# Reading a Nanobody Interface One Substitution at a Time

The target is the penicillinase repressor from Eubacteriales, a DNA-binding protein that controls resistance genes; the chain shown may be one domain of it. The binder is a nanobody. Residues are numbered sequentially along each chain as shown, not by an antibody scheme.

Target: MEAKYNLSSQEYEIMSILWKENREMTLAEIADLLWDAGFEISIGTVKTYLQRIVKKGALIAPKHGHKLMYMPSSSEEAFAQKWTQDFLNKSFRGSLKAFICTLTGNHDLSEEEKKMLRNLYDDK

Starting design: QVQLVESGGGLVRPGGSLRLSCAASGSISSLNYVGWYRQAPGKQRELVARIYKRGSTDYADSVKGRFTISRDNAKNAVYLQMNSLKPEDTAVYYCNAYEFGFGLLEYWGQGTQVTVSS

The two are predicted to dock like this:
């Protein structure tokens, strides 16, 4: 399994399920669903993964009375967009030019590439 | 890559029975969830029944006690036995499956019509 965004491969697999369910779930509900679906991990291990995912910002854990519920913080698409922005900031100091230069091998953009980027920018 | 093909739909009188079949092109035992959804005209698609890889099942409240989902790994198929059918069960029934991989892979059949009418 391949990791995606800042999530480990196991964290991404768990989040893929939670993004599909897209509802508040208790630890017990999540652990049961994962176990039934073929994840061979204990409820204690599930709790550890959920806590890591909350710390990474893909999951929130609101309380309803004394009951802790988990749900995705956003859609997968929004989470991916945030991760991409963070990656750009960390690896390229937020410089879109530096990022583009790296993608092109530090050569000038072709006229086709310039047109594509201009179209993308102008539609915003 | 899994293809799902439903069969067994048709017209039946209230109180009657039908058995839906879902054949998979790949190994059904490797799928994490397999189940049935239904969609009546003008309504949203709803879960009817699901069988998990480890064999546990979920049912919609409206079908509990009347419908039974089962899996036959040797025939590479999932079945929905529908008993005590009601006009409210009239819908297109879809076979559906999920597989872990690069995230959650989702598969759908094309659907089979079930009509319950006097």
């Amino acid at each position: 399994m391949e990791a995606k965004y800042n999530l480990s491969s196991q964290e991404y697999e768990i989040m893929s399920i939670l993004w599909k369910e897209n509802r508040e779930m208790t630890l017990a509900e999540i652990a049961d669903l994962l176990w039934d679906a073929g994840f061979e991990i204990s409820i204690g291990t599930v709790k550890t993964y959920l806590q890591r995912i909350v710390k990474k910002g893909a999951l929130i854990a609101p309380k309803h009375g004394h009951k802790l519920m988990y749900m995705p913080s956003s859609s997968e698409e929004a989470f991916a967009q945030k991760w991409t922005q963070d990656f750009l900031n960390k690896s390229f100091r937020g410089s879109l030019k530096a990022f583009i230069c790296t993608l092109t091998g530090n050569h000038d953009l072709s006229e086709e590439e310039k047109k594509m980027l201009r179209n993308l920018y102008d539609d915003k | 890559q899994v293809q799902l093909v439903e069969s067994g739909g048709g017209l039946v009188r209230p109180g009657g029975s039908l058995r839906l079949s879902c054949a998979a092109s790949g190994s059904i035992s490797s799928l994490n969830y397999v189940g049935w959804y239904r969609q009546a005209p003008g309504k949203q698609r709803e879960l009817v029944a699901r069988i998990y890889k480890r064999g546990s099942t979920d049912y919609a409240d409206s079908v509990k006690g009347r419908f039974t989902i089962s899996r036959d790994n040797a025939k590479n198929a999932v079945y929905l036995q529908m008993n005590s059918l009601k006009p409210e069960d009239t819908a297109v029934y879809y076979c559906n499956a999920y597989e872990f991989g690069f995230g959650l892979l989702e598969y759908w059949g094309q659907g089979t019509q079930v009509t319950v009418s006097s």

The site poses a mixed chemical problem. Target helices present K20 beside the acids E13 and E21, with nonpolar I17 close by. The end of another helix and the loop after it bring D36, A37, G38, F39 and E40, where acidic groups, exposed backbone and greasy surface sit side by side. A binder has to answer all of these at once. Every structure and every effect below is computed, and no experiment has confirmed any of them.

## Y98->D

Per the model, Y98->D probably lowers affinity for the target. Y98 lies in CDR3 of the binder, where its side chain rests against the target's K20 and hydrogen-bonds to it. With D98, the model no longer places the complex with confidence, so no new contact can be read. An acid might be expected to attract a lysine, but aspartate is also small and polar, and the loss of tyrosine's bulk may matter more. The starting design remains the current lead.

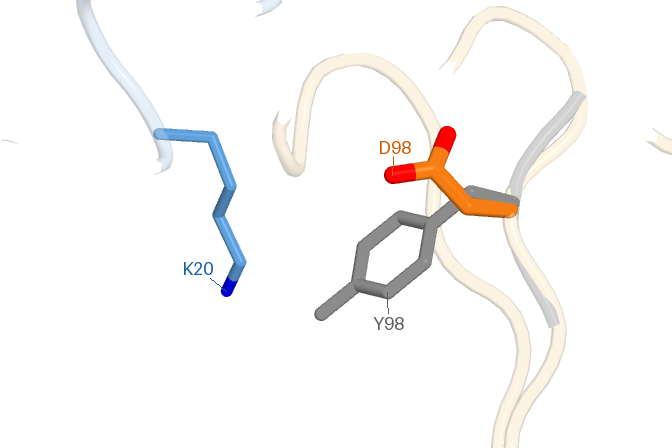
Y98->D near the target's K20, with the variant laid onto the earlier design's pose; the old side chain is gray, the new one orange and the target's residues blue. In every panel, a dashed line is a polar contact in that particular model; the text follows the consensus of the predictions, so the two can differ.

## K53->N

The interaction made by the K53->N variant is predicted to lose strength against the current lead. K53, in CDR2, pairs backbone to backbone with the target's D36, while its side chain lies against A37. The N53 variant yields no reliable pose. Asparagine is shorter than lysine and carries no charge, so weaker contact with this acidic edge of the target is a plausible cause. K53 stays.

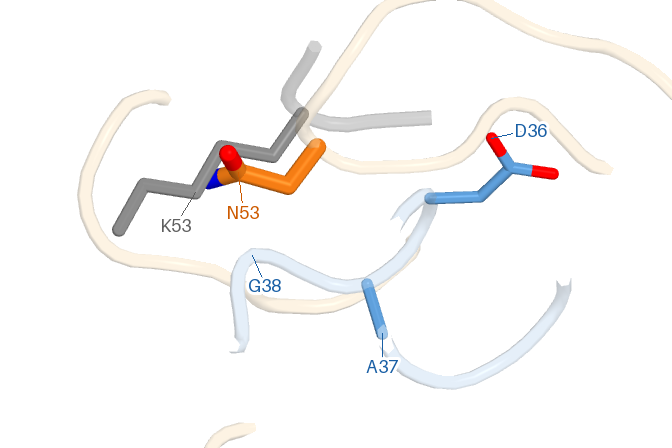
K53->N beside D36, A37 and G38 of the target.

## Y98->F

Computed for Y98->F: essentially unaltered binding to the target. This substitution removes only the hydroxyl of the binder's Y98. The hydrogen bond to the target's K20 disappears, yet F98 still covers K20 and also touches S16. The likely inference is that the ring's nonpolar surface does most of the work here and the hydrogen bond adds little. With no gain predicted, Y98 is kept in the current lead.

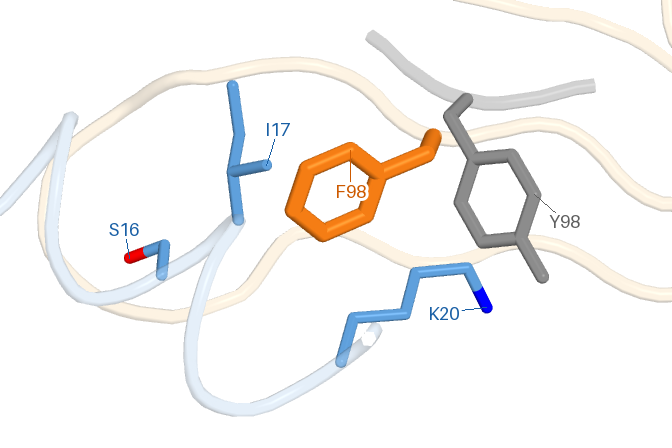
Y98->F facing S16, I17 and K20 of the target.

## Y33->L

Upon Y33->L, the complex with the target is predicted to form more readily. Y33, in CDR1, lies against the target's A37; L33 comes only marginally near K20. Elsewhere, the binder's Y52 gains a hydrogen bond to E21, but D58 now sits close to that same acid, like charge facing like. N32 no longer packs on A37, and E106 loses its salt bridge with K20. These mixed changes do not clearly explain the improvement. The L33 variant becomes the current lead.

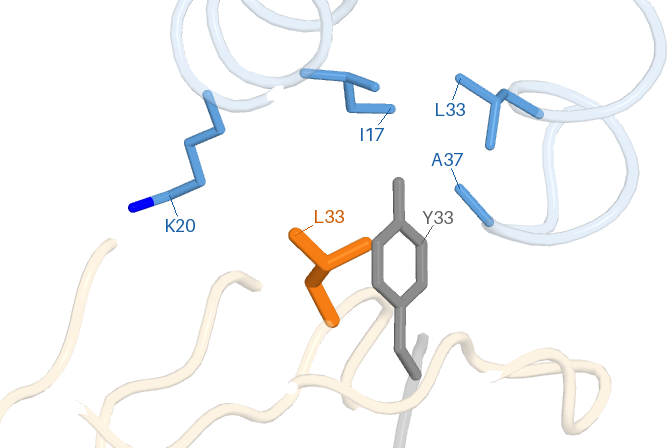
Y33->L with I17, K20, L33 and A37 of the target.

## R54->T

Applied to this binder, R54->T is predicted to be strongly detrimental to binding the target. R54, in CDR2, is heavily engaged: its side chain hydrogen-bonds to the backbone of the target's W35, packs on W35 and D36, and forms a salt bridge with E40, while its own backbone pairs with that of D36. With T54, the model finds no dependable arrangement. Threonine is short and uncharged, so it cannot replace the salt bridge. The current lead keeps R54.

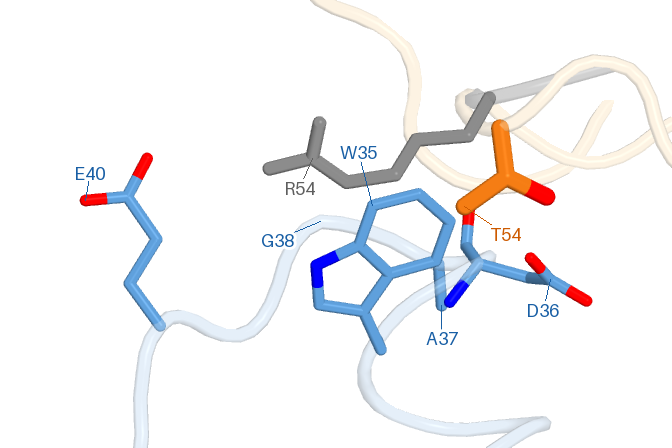
R54->T among W35, D36, A37, G38 and E40 of the target, with the variant laid onto the earlier design's pose.

## R54->N

It is R54->N whose predicted consequences are reported here: binding worsens sharply. The starting contacts are those just described, from the backbone of the target's W35 to the acid of E40. Asparagine can form hydrogen bonds, but again the pose is not confidently resolved. Polarity alone therefore seems insufficient, and arginine's positive charge and length are the likely missing features. R54 remains in place.

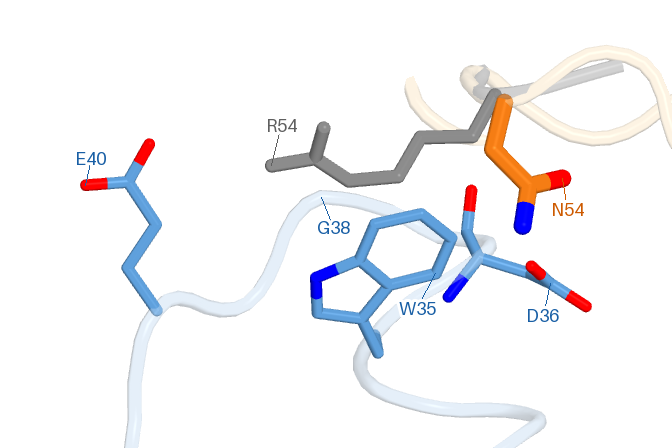
R54->N near W35, D36, G38 and E40 of the target, with the variant laid onto the earlier design's pose.

## R50->Y

Per the model, R50->Y probably lowers affinity for the target by a large margin. R50, in CDR2, packs on the target's K20 and forms a salt bridge with E21. Y50 gives no trustworthy placement of the complex. Tyrosine offers ample surface but no positive charge, so losing the partner for E21 is a reasonable explanation. The current lead is unchanged.

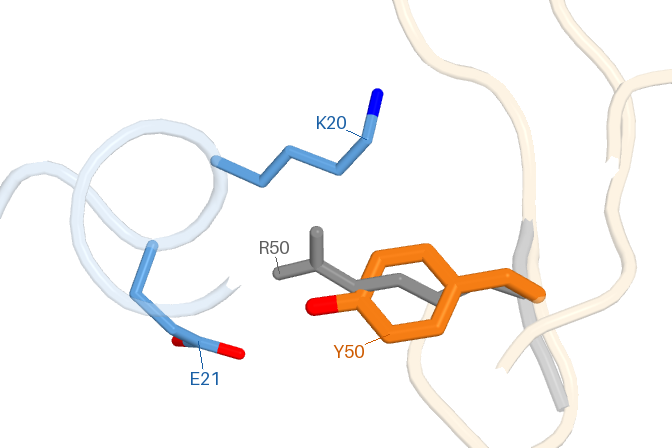
R50->Y at K20 and E21 of the target, with the variant laid onto the earlier design's pose.

## Y98->I

The interaction made by the Y98->I variant is predicted to keep roughly the strength of the current lead. Here Y98 packs on the target's S16 and K20 and hydrogen-bonds to K20. I98 retains only the packing on K20. Isoleucine has neither a ring nor a hydroxyl, which suggests that nonpolar bulk is enough at this position. Y98 is still carried forward, since the swap offers no predicted advantage.

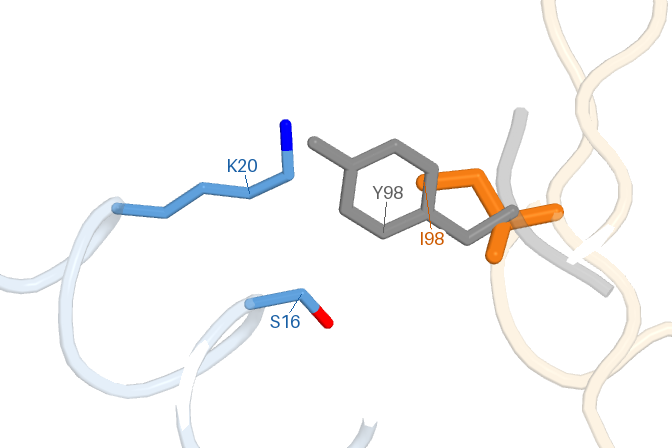
Y98->I against S16 and K20 of the target.

## N32->S

Computed for N32->S: much weaker binding to the target. The side chain of N32, in CDR1, hydrogen-bonds to the backbone of the target's A37. S32 is also polar, but the model cannot settle the complex confidently. Serine is smaller than asparagine, so it may not reach the same partner. N32 stays in the current lead.

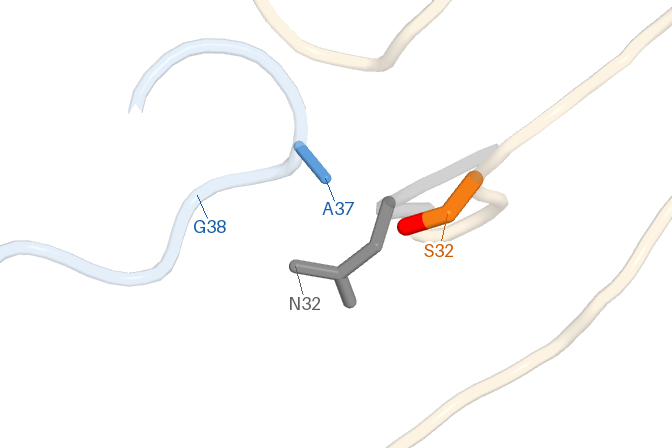
N32->S beside A37 and G38 of the target.

## R50->A

Upon R50->A, the complex with the target is predicted to form far less readily. The substitution cuts the binder's arginine back to a small, uncharged side chain, removing what packs on the target's K20 and pairs with E21. No firm pose emerges. As with Y50, loss of the positive charge is a likely contributor, here joined by loss of size. R50 is retained.

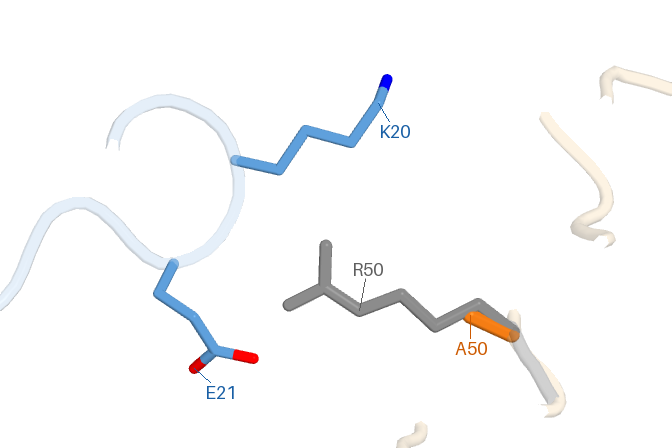
R50->A at K20 and E21 of the target, with the variant laid onto the earlier design's pose.

## D58->N

Applied to this binder, D58->N is predicted to be beneficial for binding the target. D58, in CDR2, sits near the target's E21, two negative charges in close company. N58 is neutral and hydrogen-bonds to E21 instead. Relief of charge repulsion, together with that new bond, is the probable reason, even though the binder's L104 gives up its packing on S16. N58 joins L33 in the current lead.

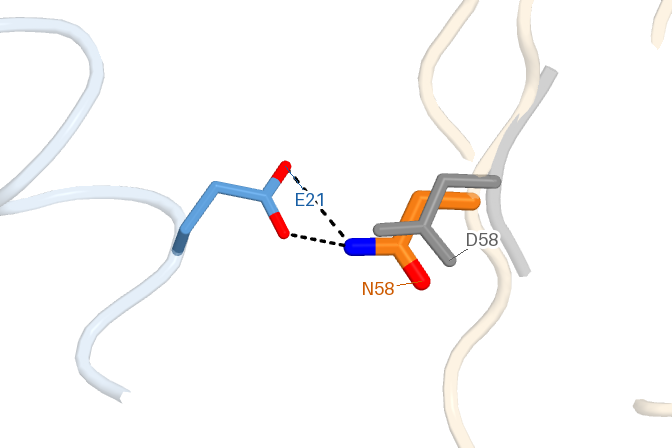
D58->N facing E21 of the target.

## N32->F

It is N32->F whose predicted consequences are reported here: binding worsens. The bond from the binder's N32 to the backbone of A37 is gone, and F32 packs on the target's I17 instead. R54 gains packing on G38, but R50 leaves K20, L104 leaves Y12, and G101 loses its backbone hydrogen bond to E13. The new nonpolar contact apparently does not repay the lost polar ones. The current lead keeps N32.

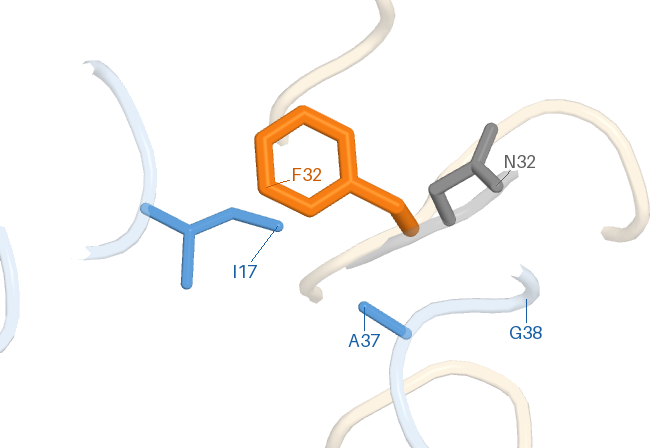
N32->F with I17, A37 and G38 of the target.

## N32->R

Per the model, N32->R probably lowers affinity for the target. R32 does hydrogen-bond to the target's backbone, but at G38 rather than A37. The binder's R54 also gains packing on G38, and F100 on S16. These contacts do not explain the decline; perhaps the larger, charged side chain carries a cost that they do not show. N32 is carried forward again.

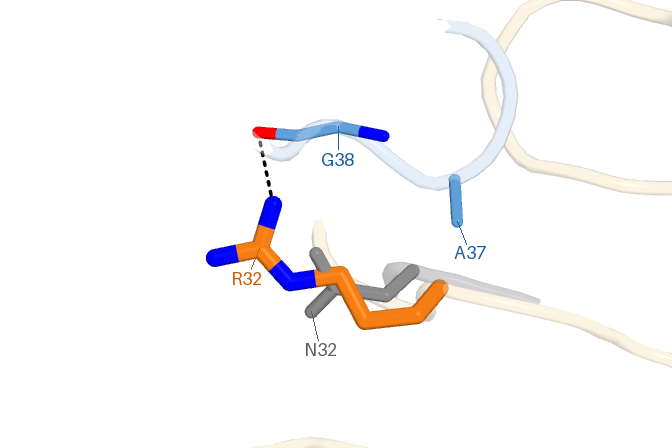
N32->R beside A37 and G38 of the target.

## G103->D

The interaction made by the G103->D variant is predicted to lose much strength against the current lead. G103, in CDR3, only grazes the target's M1, E2, S9 and E13. With D103, the pose becomes uncertain. The substitution brings a negative charge toward the acids E2 and E13, so repulsion is a likely cause. Glycine remains.

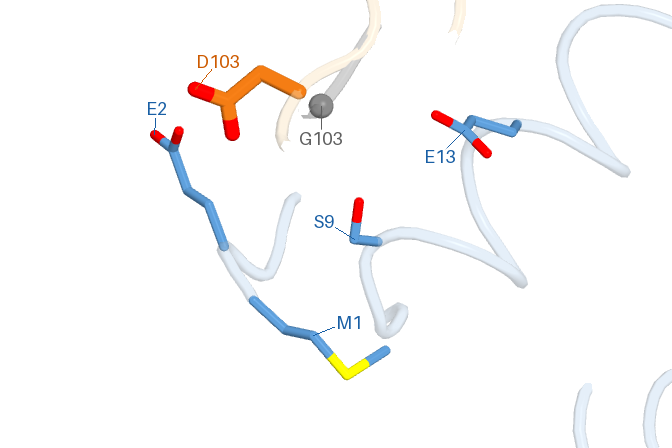
G103->D near M1, E2, S9 and E13 of the target, with the variant laid onto the earlier design's pose.

## S56->R

Computed for S56->R: much tighter binding to the target. S56, in CDR2, packs on the target's D36. R56 packs on both D36 and L33 and adds a salt bridge with D36. It also lies near R23, a like charge, and the binder's R50 loses its salt bridge with E21. The new pairing with D36 and the wider contact presumably outweigh those costs. The current lead now carries L33, N58 and R56.

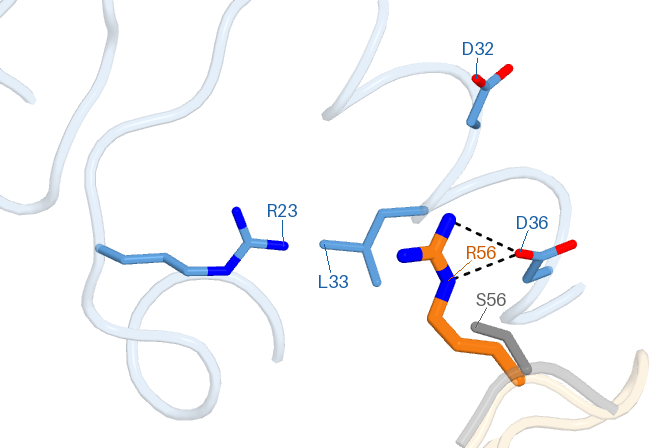
S56->R among R23, D32, L33 and D36 of the target.

## R50->L

Upon R50->L, the complex with the target is predicted to form about as readily. In this lead, the binder's R50 packs on the target's K20 but no longer pairs with E21, and L50 keeps that packing. Around it, Y37 gains a hydrogen bond to K20, K53 packs on A37 and Y98 on S16, while L104 leaves E13. With the salt bridge already absent, a nonpolar side chain of fair size may suffice. R50 is nonetheless kept.

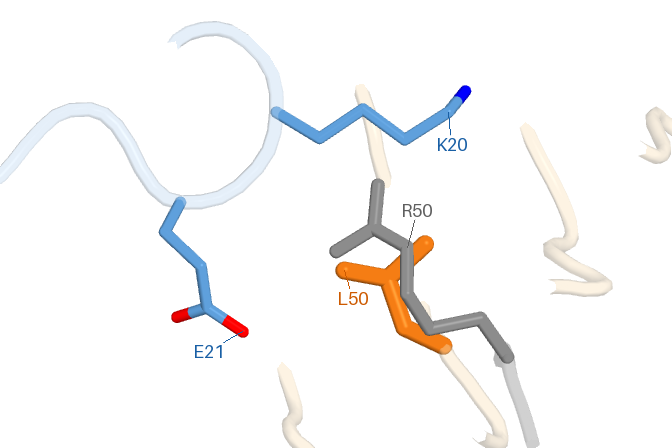
R50->L at K20 and E21 of the target.

## L105->G

Applied to this binder, L105->G is predicted to be detrimental to binding the target. Neither L105, in CDR3, nor G105 makes a steady contact with the target, so any effect must be indirect. N32 gains packing on A37 and F39, and R50 regains its salt bridge with E21. In exchange, R50 leaves K20, Y52 leaves I17 and F100 leaves E13. Glycine's greater flexibility might disturb the loop, but the contacts do not settle the matter. L105 stays.

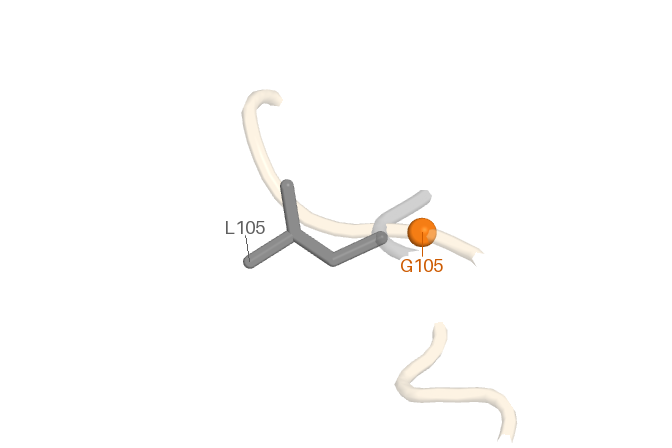
L105->G with the old binder laid onto the new pose; no target residue is close enough to be drawn.

## The design that emerges

The best design overall combines Y33->L, D58->N and S56->R, and its predicted binding is far better than that of the starting design.

Final design: QVQLVESGGGLVRPGGSLRLSCAASGSISSLNLVGWYRQAPGKQRELVARIYKRGRTNYADSVKGRFTISRDNAKNAVYLQMNSLKPEDTAVYYCNAYEFGFGLLEYWGQGTQVTVSS

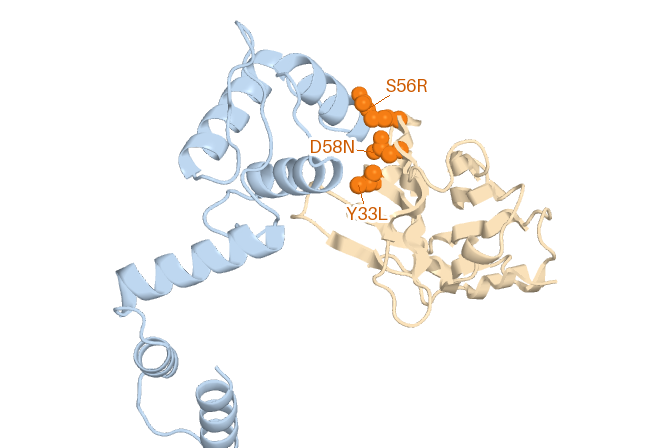
The whole final complex, with the target in pale blue, the binder in pale orange and the side chains that differ from the start as orange spheres.

## What this target wants from a binder

The predictions favor a CDR2 rich in positive charge against the target's acidic edge. R54 is the clearest case: it engages W35, D36 and E40, and neither threonine nor asparagine replaces it. R56 adds a second positive partner for D36. K53 is also preferred over asparagine, though only that one alternative is tested.

Near E21, the predictions favor a neutral hydrogen-bonding side chain at position 58 over an acid. Position 50 depends on context: tyrosine and alanine fare badly while arginine pairs with E21, whereas leucine is tolerated once R56 is present and that pairing is gone. Whether leucine would have served earlier is unknown.

In CDR1, asparagine at position 32 suits the exposed backbone of A37 better than serine, phenylalanine or arginine. Leucine is favored over tyrosine at position 33, for reasons the contacts leave unclear.

In CDR3, position 98 wants nonpolar bulk over K20; tyrosine, phenylalanine and isoleucine all serve, while aspartate does not. The predictions also advise against an acid at position 103, close to E2 and E13, and against glycine at position 105, even though leucine there does not steadily touch the target.